Client: The target is a glutaredoxin domain-containing protein: MQKLKPLLYGTDWCPKTTGFRNYFQLMGISYEYFNVEKDPDAEQAVKDMNNGKIKFPMVVIGEKKLKNPSIQDLNIALNSYGLLTQEAE

The starting antibody Fv is: VH: QVQLVQSGAEVKKPGASVKVSCKASGYTFIDELIEWVRQAPRQGLEWMGEIFAFDATTRLNQKFKDRVTMTRDTSTSTVYMELSSLRSEDTAVYYCARSDIETDDEYWGQGTLVTVSS VL: DIVMTQTPLSLSVTPGQPASISCRSSQSLLFSDGSVFFYWYLHKPGQPPQLLIYEVSNRASGVPDRFSGSGSGTDFTLKISRVEAEDVGVYYCMQSSHEQFTFGGGTKVEIK

Where do they meet?

Consultant: Every structure and outcome here is predicted, with no binding measurements involved. Numbering is sequential along each chain. HC and LC mark the antibody's heavy and light chains, and unmarked residues are the target's.

HC CDR-H2 covers a helix running through Pro15, Gly19 and Tyr23. Nearby, Trp13 meets HC Arg59, LC Glu99 and LC Phe101, while LC CDR-L1 reaches Val36, Glu43, Ile54 and Phe56.

Client: After HC D31F/L33D with LC F31W/F101I, how well does the antibody bind?

Consultant: Probably far less well. HC Asp31 originally hydrogen-bonds to Lys16 and Ile71, HC Leu33 rests on Pro15 and Lys16, LC Phe31 nestles against Val36 and Phe56, and LC Phe101 touches Trp13. The mutant cannot be placed reliably, and no single substitution can be blamed.

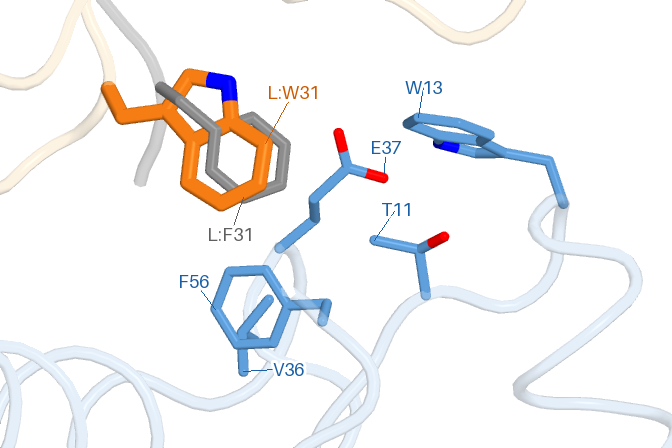
LC F31W, overlaid on the earlier pose near Trp13, Val36 and Phe56, with the old side chain gray, the new orange and target residues blue. These views use one predicted model apiece and draw its polar contacts as dashes; the text counts only contacts that most of the models share.

Client: Is HC F52Q/I101N bad news for binding?

Consultant: Yes, the prediction is very bad news. HC Phe52 lies across Pro15, Lys16, Gly19 and Phe20, and HC Ile101 touches Asn68. Their polar replacements yield no dependable pose, plausibly in part because glutamine cannot cover the helix as a flat ring does.

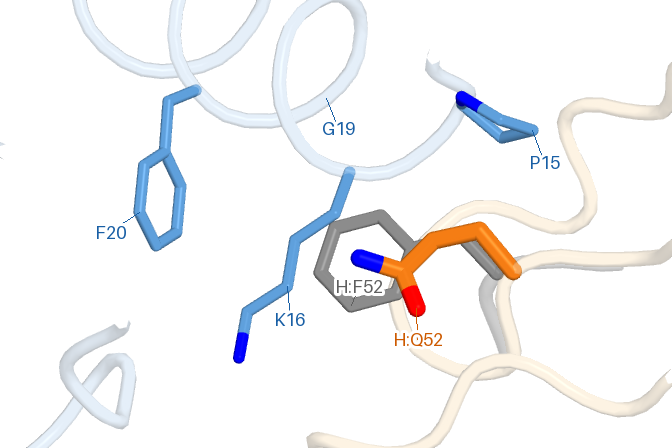
HC F52Q beside Pro15, Lys16, Gly19 and Phe20.

Client: If we make HC D55S with LC E99D, do we lose affinity?

Consultant: Yes, predicted affinity falls. HC Ser55 touches Gly19 but lacks aspartate's hydrogen bond to Asn22. The shorter LC Asp99 still reaches Trp13, though LC Phe101 loses it. A new bond from HC Thr57 to Pro15's backbone apparently does not compensate.

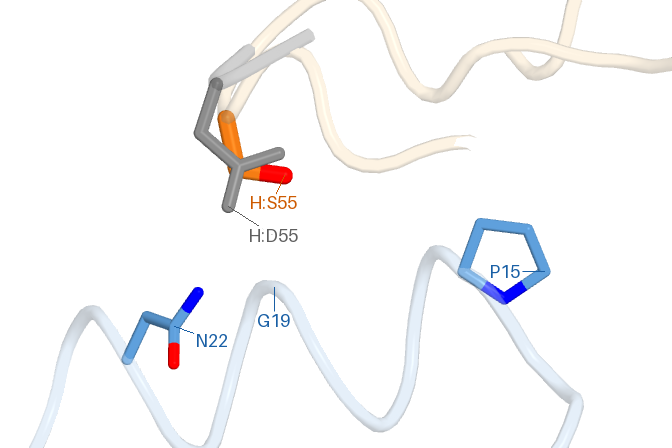
HC D55S beside Pro15, Gly19 and Asn22.

Client: Is HC F54I/R59L neutral for binding?

Consultant: No, it is predicted to be strongly detrimental. It removes the HC Phe54 ring from Tyr23 and Ile71, along with HC Arg59, which lies against Trp13 and Pro15 and bonds to Trp13's backbone. Leucine's side chain cannot donate that hydrogen bond, and no trustworthy pose emerges.

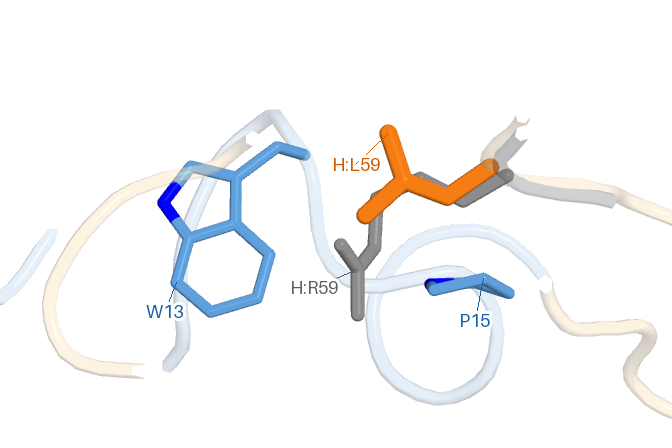
HC R59L beside Trp13 and Pro15.

Client: Does HC D55S/R59E/T103D with LC S96I undermine what the running best does well?

Consultant: Yes, severely, as modelled. HC Asp103 gains a salt bridge to Lys55, and LC Ile96 makes fuller contact with Trp13. But HC Ser55 loses the Asn22 bond, HC Glu59 touches Trp13 without bonding to it, and the antibody shifts. The additions seem not to offset a disturbed grip on the helix, so the start remains the running best.

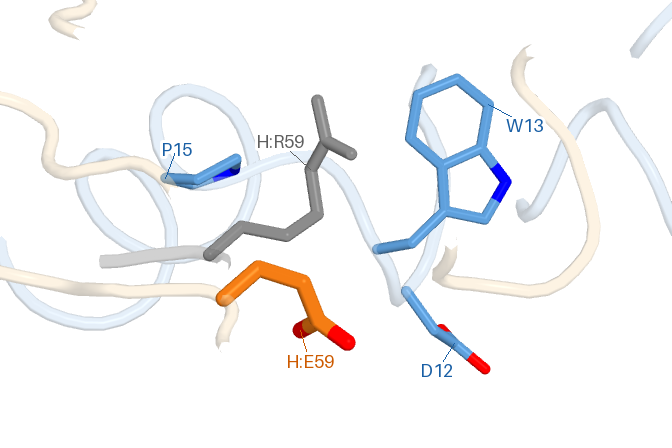
HC R59E beside Asp12, Trp13 and Pro15.

Client: How well does it bind after HC I101D with LC F101A?

Consultant: Probably better, and this becomes the running best. In CDR-H3, HC Asp101 trades isoleucine's Asn68 contact for a hydrogen bond from its own backbone to Lys55. LC Ala101 leaves Trp13 and HC Arg59 loses its bond there, while LC Phe37 gains Phe56. Those two Trp13 interactions appear dispensable, but neither substitution can take sole credit.

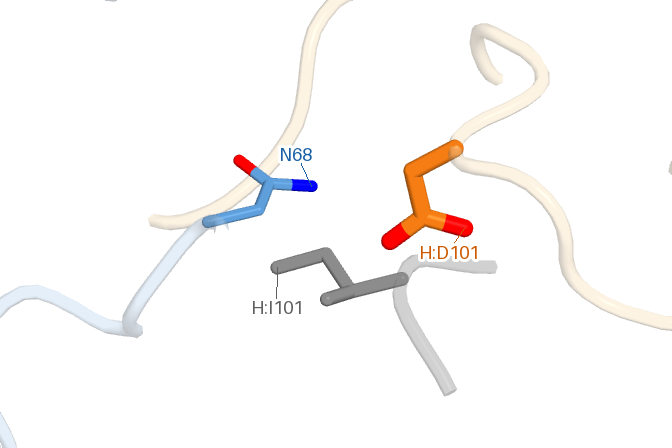
HC I101D near Asn68, with the earlier binder overlaid on the new pose.

Client: Is LC D33F bad news?

Consultant: No, it is predicted to be good news, and it is carried forward. The CDR-L1 aspartate touches Lys47 and bonds to Ile54's backbone, whereas phenylalanine lies against Glu43, Val46 and Ile54. LC Phe31 and LC Ser32 also gain contacts with Val36. A ring likely suits this partly hydrophobic patch better than a negative charge near Glu43.

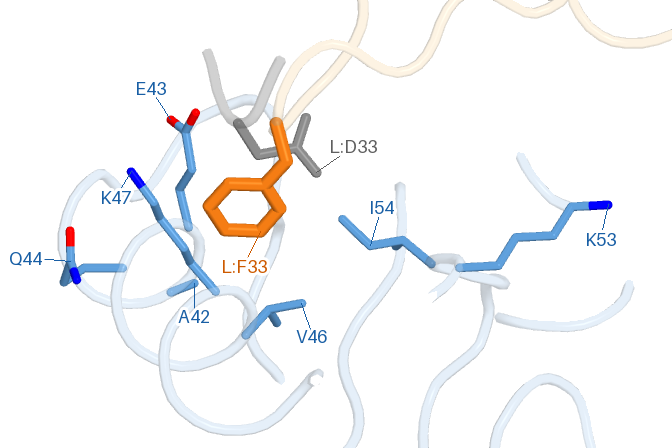
LC D33F among Glu43, Val46, Lys47 and Ile54.

Client: Do we lose affinity with LC S97T/H98Y?

Consultant: Yes, computed affinity falls. Both CDR-L3 positions only graze Trp13, before and after. The cost may be indirect, since LC Ser32 loses its bond to Val36 and LC Phe33 slips off Val46.

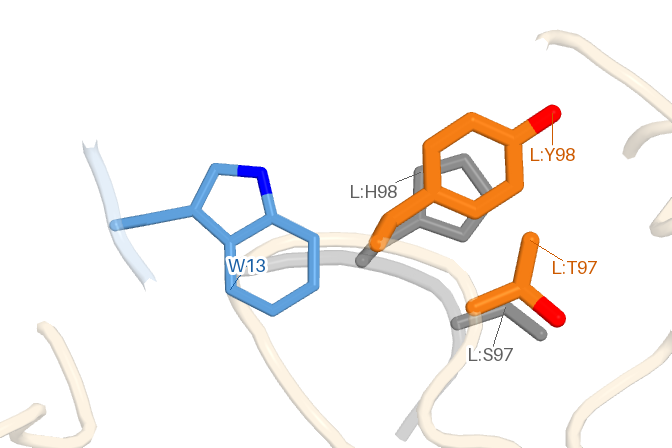
LC S97T/H98Y beside Trp13.

Client: Is HC F54A/D101L a neutral change?

Consultant: No, it is expected to be very detrimental. HC Ala54 is too short to replace the ring against Tyr23 and Ile71, and HC Phe52 loses Phe20. HC Leu101 keeps the backbone bond to Lys55 but lacks the bond aspartate now makes to Asn68. Either substitution could be responsible.

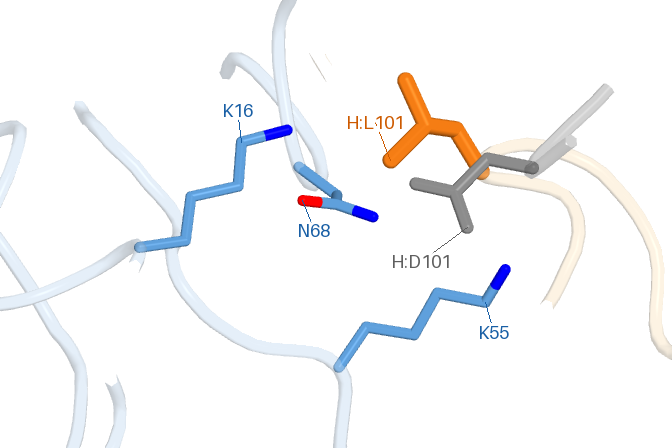
HC D101L beside Lys16, Lys55 and Asn68.

Client: Does LC S32Y/H98L undermine the running best?

Consultant: Yes, badly, according to the prediction. LC Tyr32 rests on Val36 and Glu37 without serine's bond to Val36's backbone, and LC Phe31 loses Thr11, Val36 and Glu37. Tyrosine may crowd out its neighbour, although LC Leu98, still only brushing Trp13, cannot be cleared.

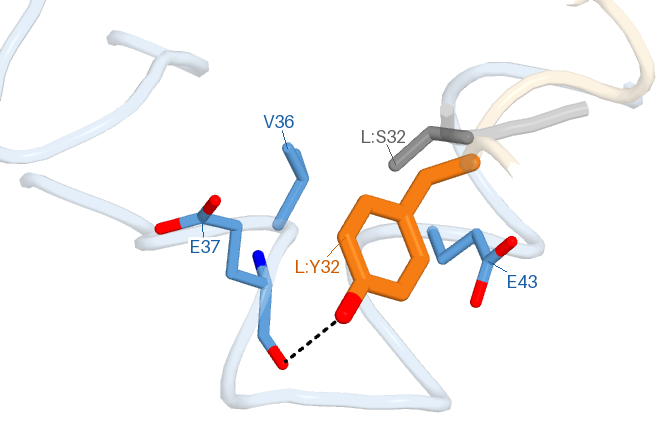
LC S32Y beside Val36, Glu37 and Glu43.

Client: After LC F33D/A101S, how well does it bind?

Consultant: Probably less well. LC Asp33 retains Glu43 and Val46 but loses Ile54, and HC Ile30 leaves Ile71. LC Ser101, like alanine, makes no lasting contact. This fits the earlier suggestion that an acid is poorly placed beside Glu43.

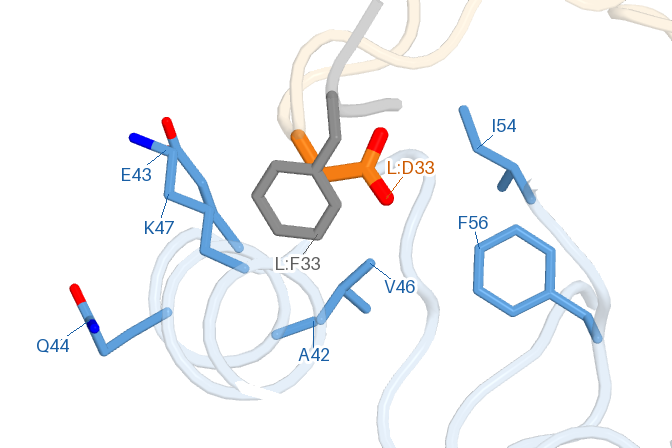
LC F33D among Glu43, Val46, Lys47 and Ile54.

Client: Is HC R59V bad news for binding?

Consultant: Yes, a large loss is predicted from this substitution alone. Arginine spans Trp13 and Pro15, while valine reaches only Pro15. Reach probably matters, and the earlier leucine and glutamate mutants hint that arginine's charged tip does too, though they carry other changes.

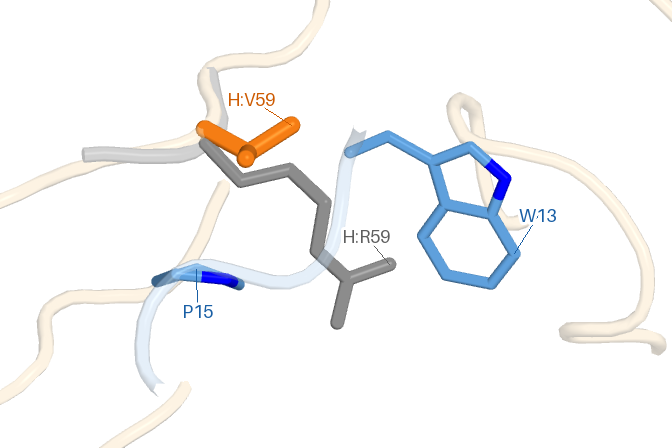
HC R59V beside Trp13 and Pro15.

Client: If we make HC L33T/T57R, does affinity fall?

Consultant: Yes, predicted affinity falls steeply. HC Thr33 gives up leucine's contact with Pro15. HC Arg57 keeps threonine's contacts with Pro15 and Thr18, but the antibody shifts, breaking bonds from HC Asp55 to Asn22 and HC Asp101 to Lys55. Reduced hydrophobic contact, added bulk or both may unseat it.

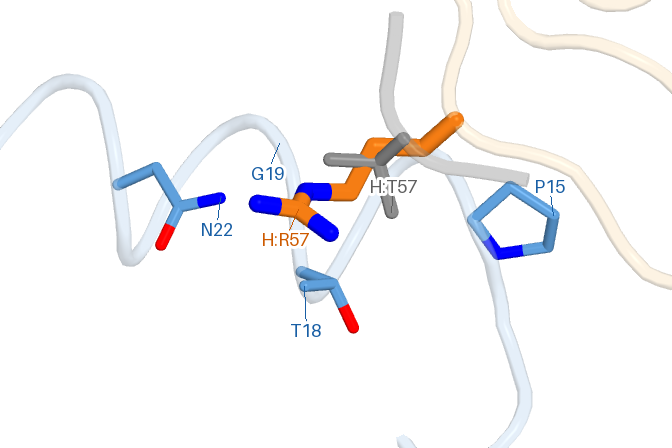
HC T57R beside Pro15, Thr18, Gly19 and Asn22.

Client: Is HC D55N with LC H98K neutral?

Consultant: No, it is predicted to be beneficial and becomes the running best. HC Asn55 exchanges the Asn22 bond for one to Gly19's backbone, plausibly because an amide can donate to a carbonyl where aspartate cannot. HC Thr57 also bonds to Pro15's backbone, though HC Asp101 and LC Ser32 lose their bonds to Lys55 and Val36. LC Lys98 only skims Trp13 and Glu37, and its share is unknown.

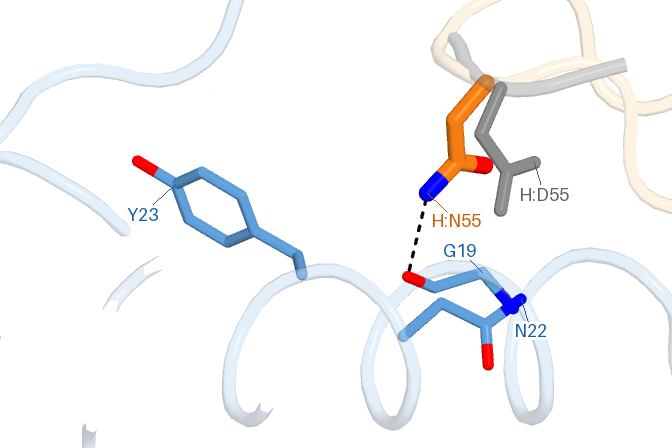
HC D55N beside Gly19, Asn22 and Tyr23.

Client: Does HC T58S/E102Q with LC S32G/F33H undermine the running best?

Consultant: No, it is predicted to build on it, and these substitutions are kept. LC Gly32 surrenders serine's bond to Glu43, but LC His33 bonds to that residue through both backbone and side chain, and adds contact with Pro40. A polar ring may suit Glu43 better than phenylalanine, which merely touches it. HC positions 58 and 102 remain marginal to the interface, though no substitution's effect is isolated.

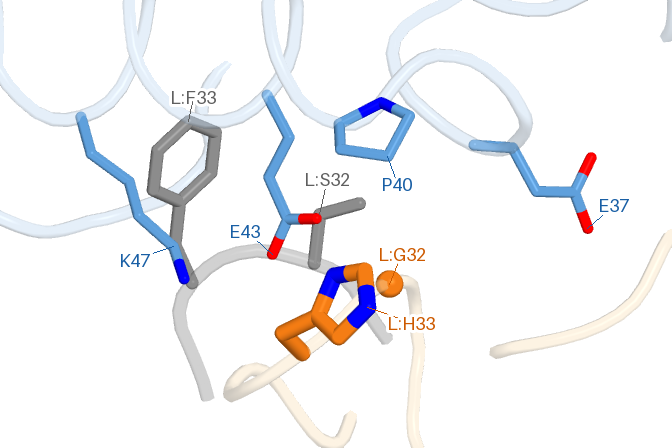
LC S32G/F33H near Glu37, Pro40, Glu43 and Lys47, with the earlier binder overlaid on the new pose.

Client: Which design is best overall?

Consultant: That last mutant, predicted to bind far better than the start. It carries HC D55N/T58S/I101D/E102Q and LC S32G/D33H/H98K/F101A: VH: QVQLVQSGAEVKKPGASVKVSCKASGYTFIDELIEWVRQAPRQGLEWMGEIFAFNATSRLNQKFKDRVTMTRDTSTSTVYMELSSLRSEDTAVYYCARSDDQTDDEYWGQGTLVTVSS VL: DIVMTQTPLSLSVTPGQPASISCRSSQSLLFGHGSVFFYWYLHKPGQPPQLLIYEVSNRASGVPDRFSGSGSGTDFTLKISRVEAEDVGVYYCMQSSKEQATFGGGTKVEIK

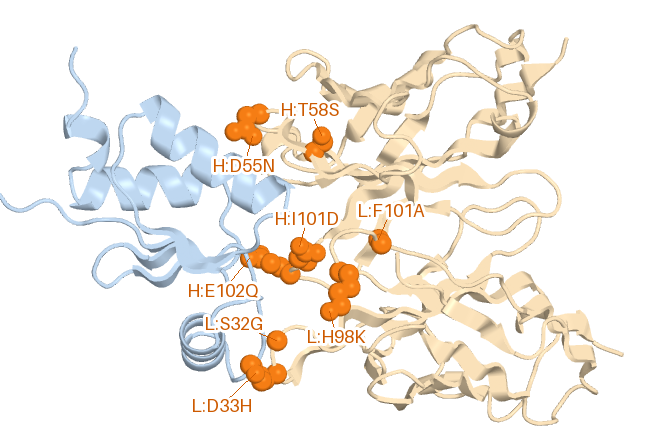
The final complex, with the target pale blue, the binder pale orange and side chains differing from the start as orange spheres.

Client: What does this target want from a binder?

Consultant: The predictions favor close coverage of the Pro15 helix: aromatic rings at HC 52 and 54, leucine at HC 33, and compact hydrogen-bonding residues such as HC Asn55 and HC Thr57. HC Arg59 should span Trp13 and Pro15, with HC Asp31 bonding to Lys16 and Ile71. They also favor LC Phe31 against Val36 and Phe56, a small residue at LC 32, and a ring at LC 33, perhaps ideally one that can bond to Glu43.

The clearest things to avoid, each supported by a single substitution, are valine in place of HC Arg59 and aspartate at LC 33. Combined mutants also argue against stripping the CDR-H2 rings or adding bulk at HC 57 or LC 32.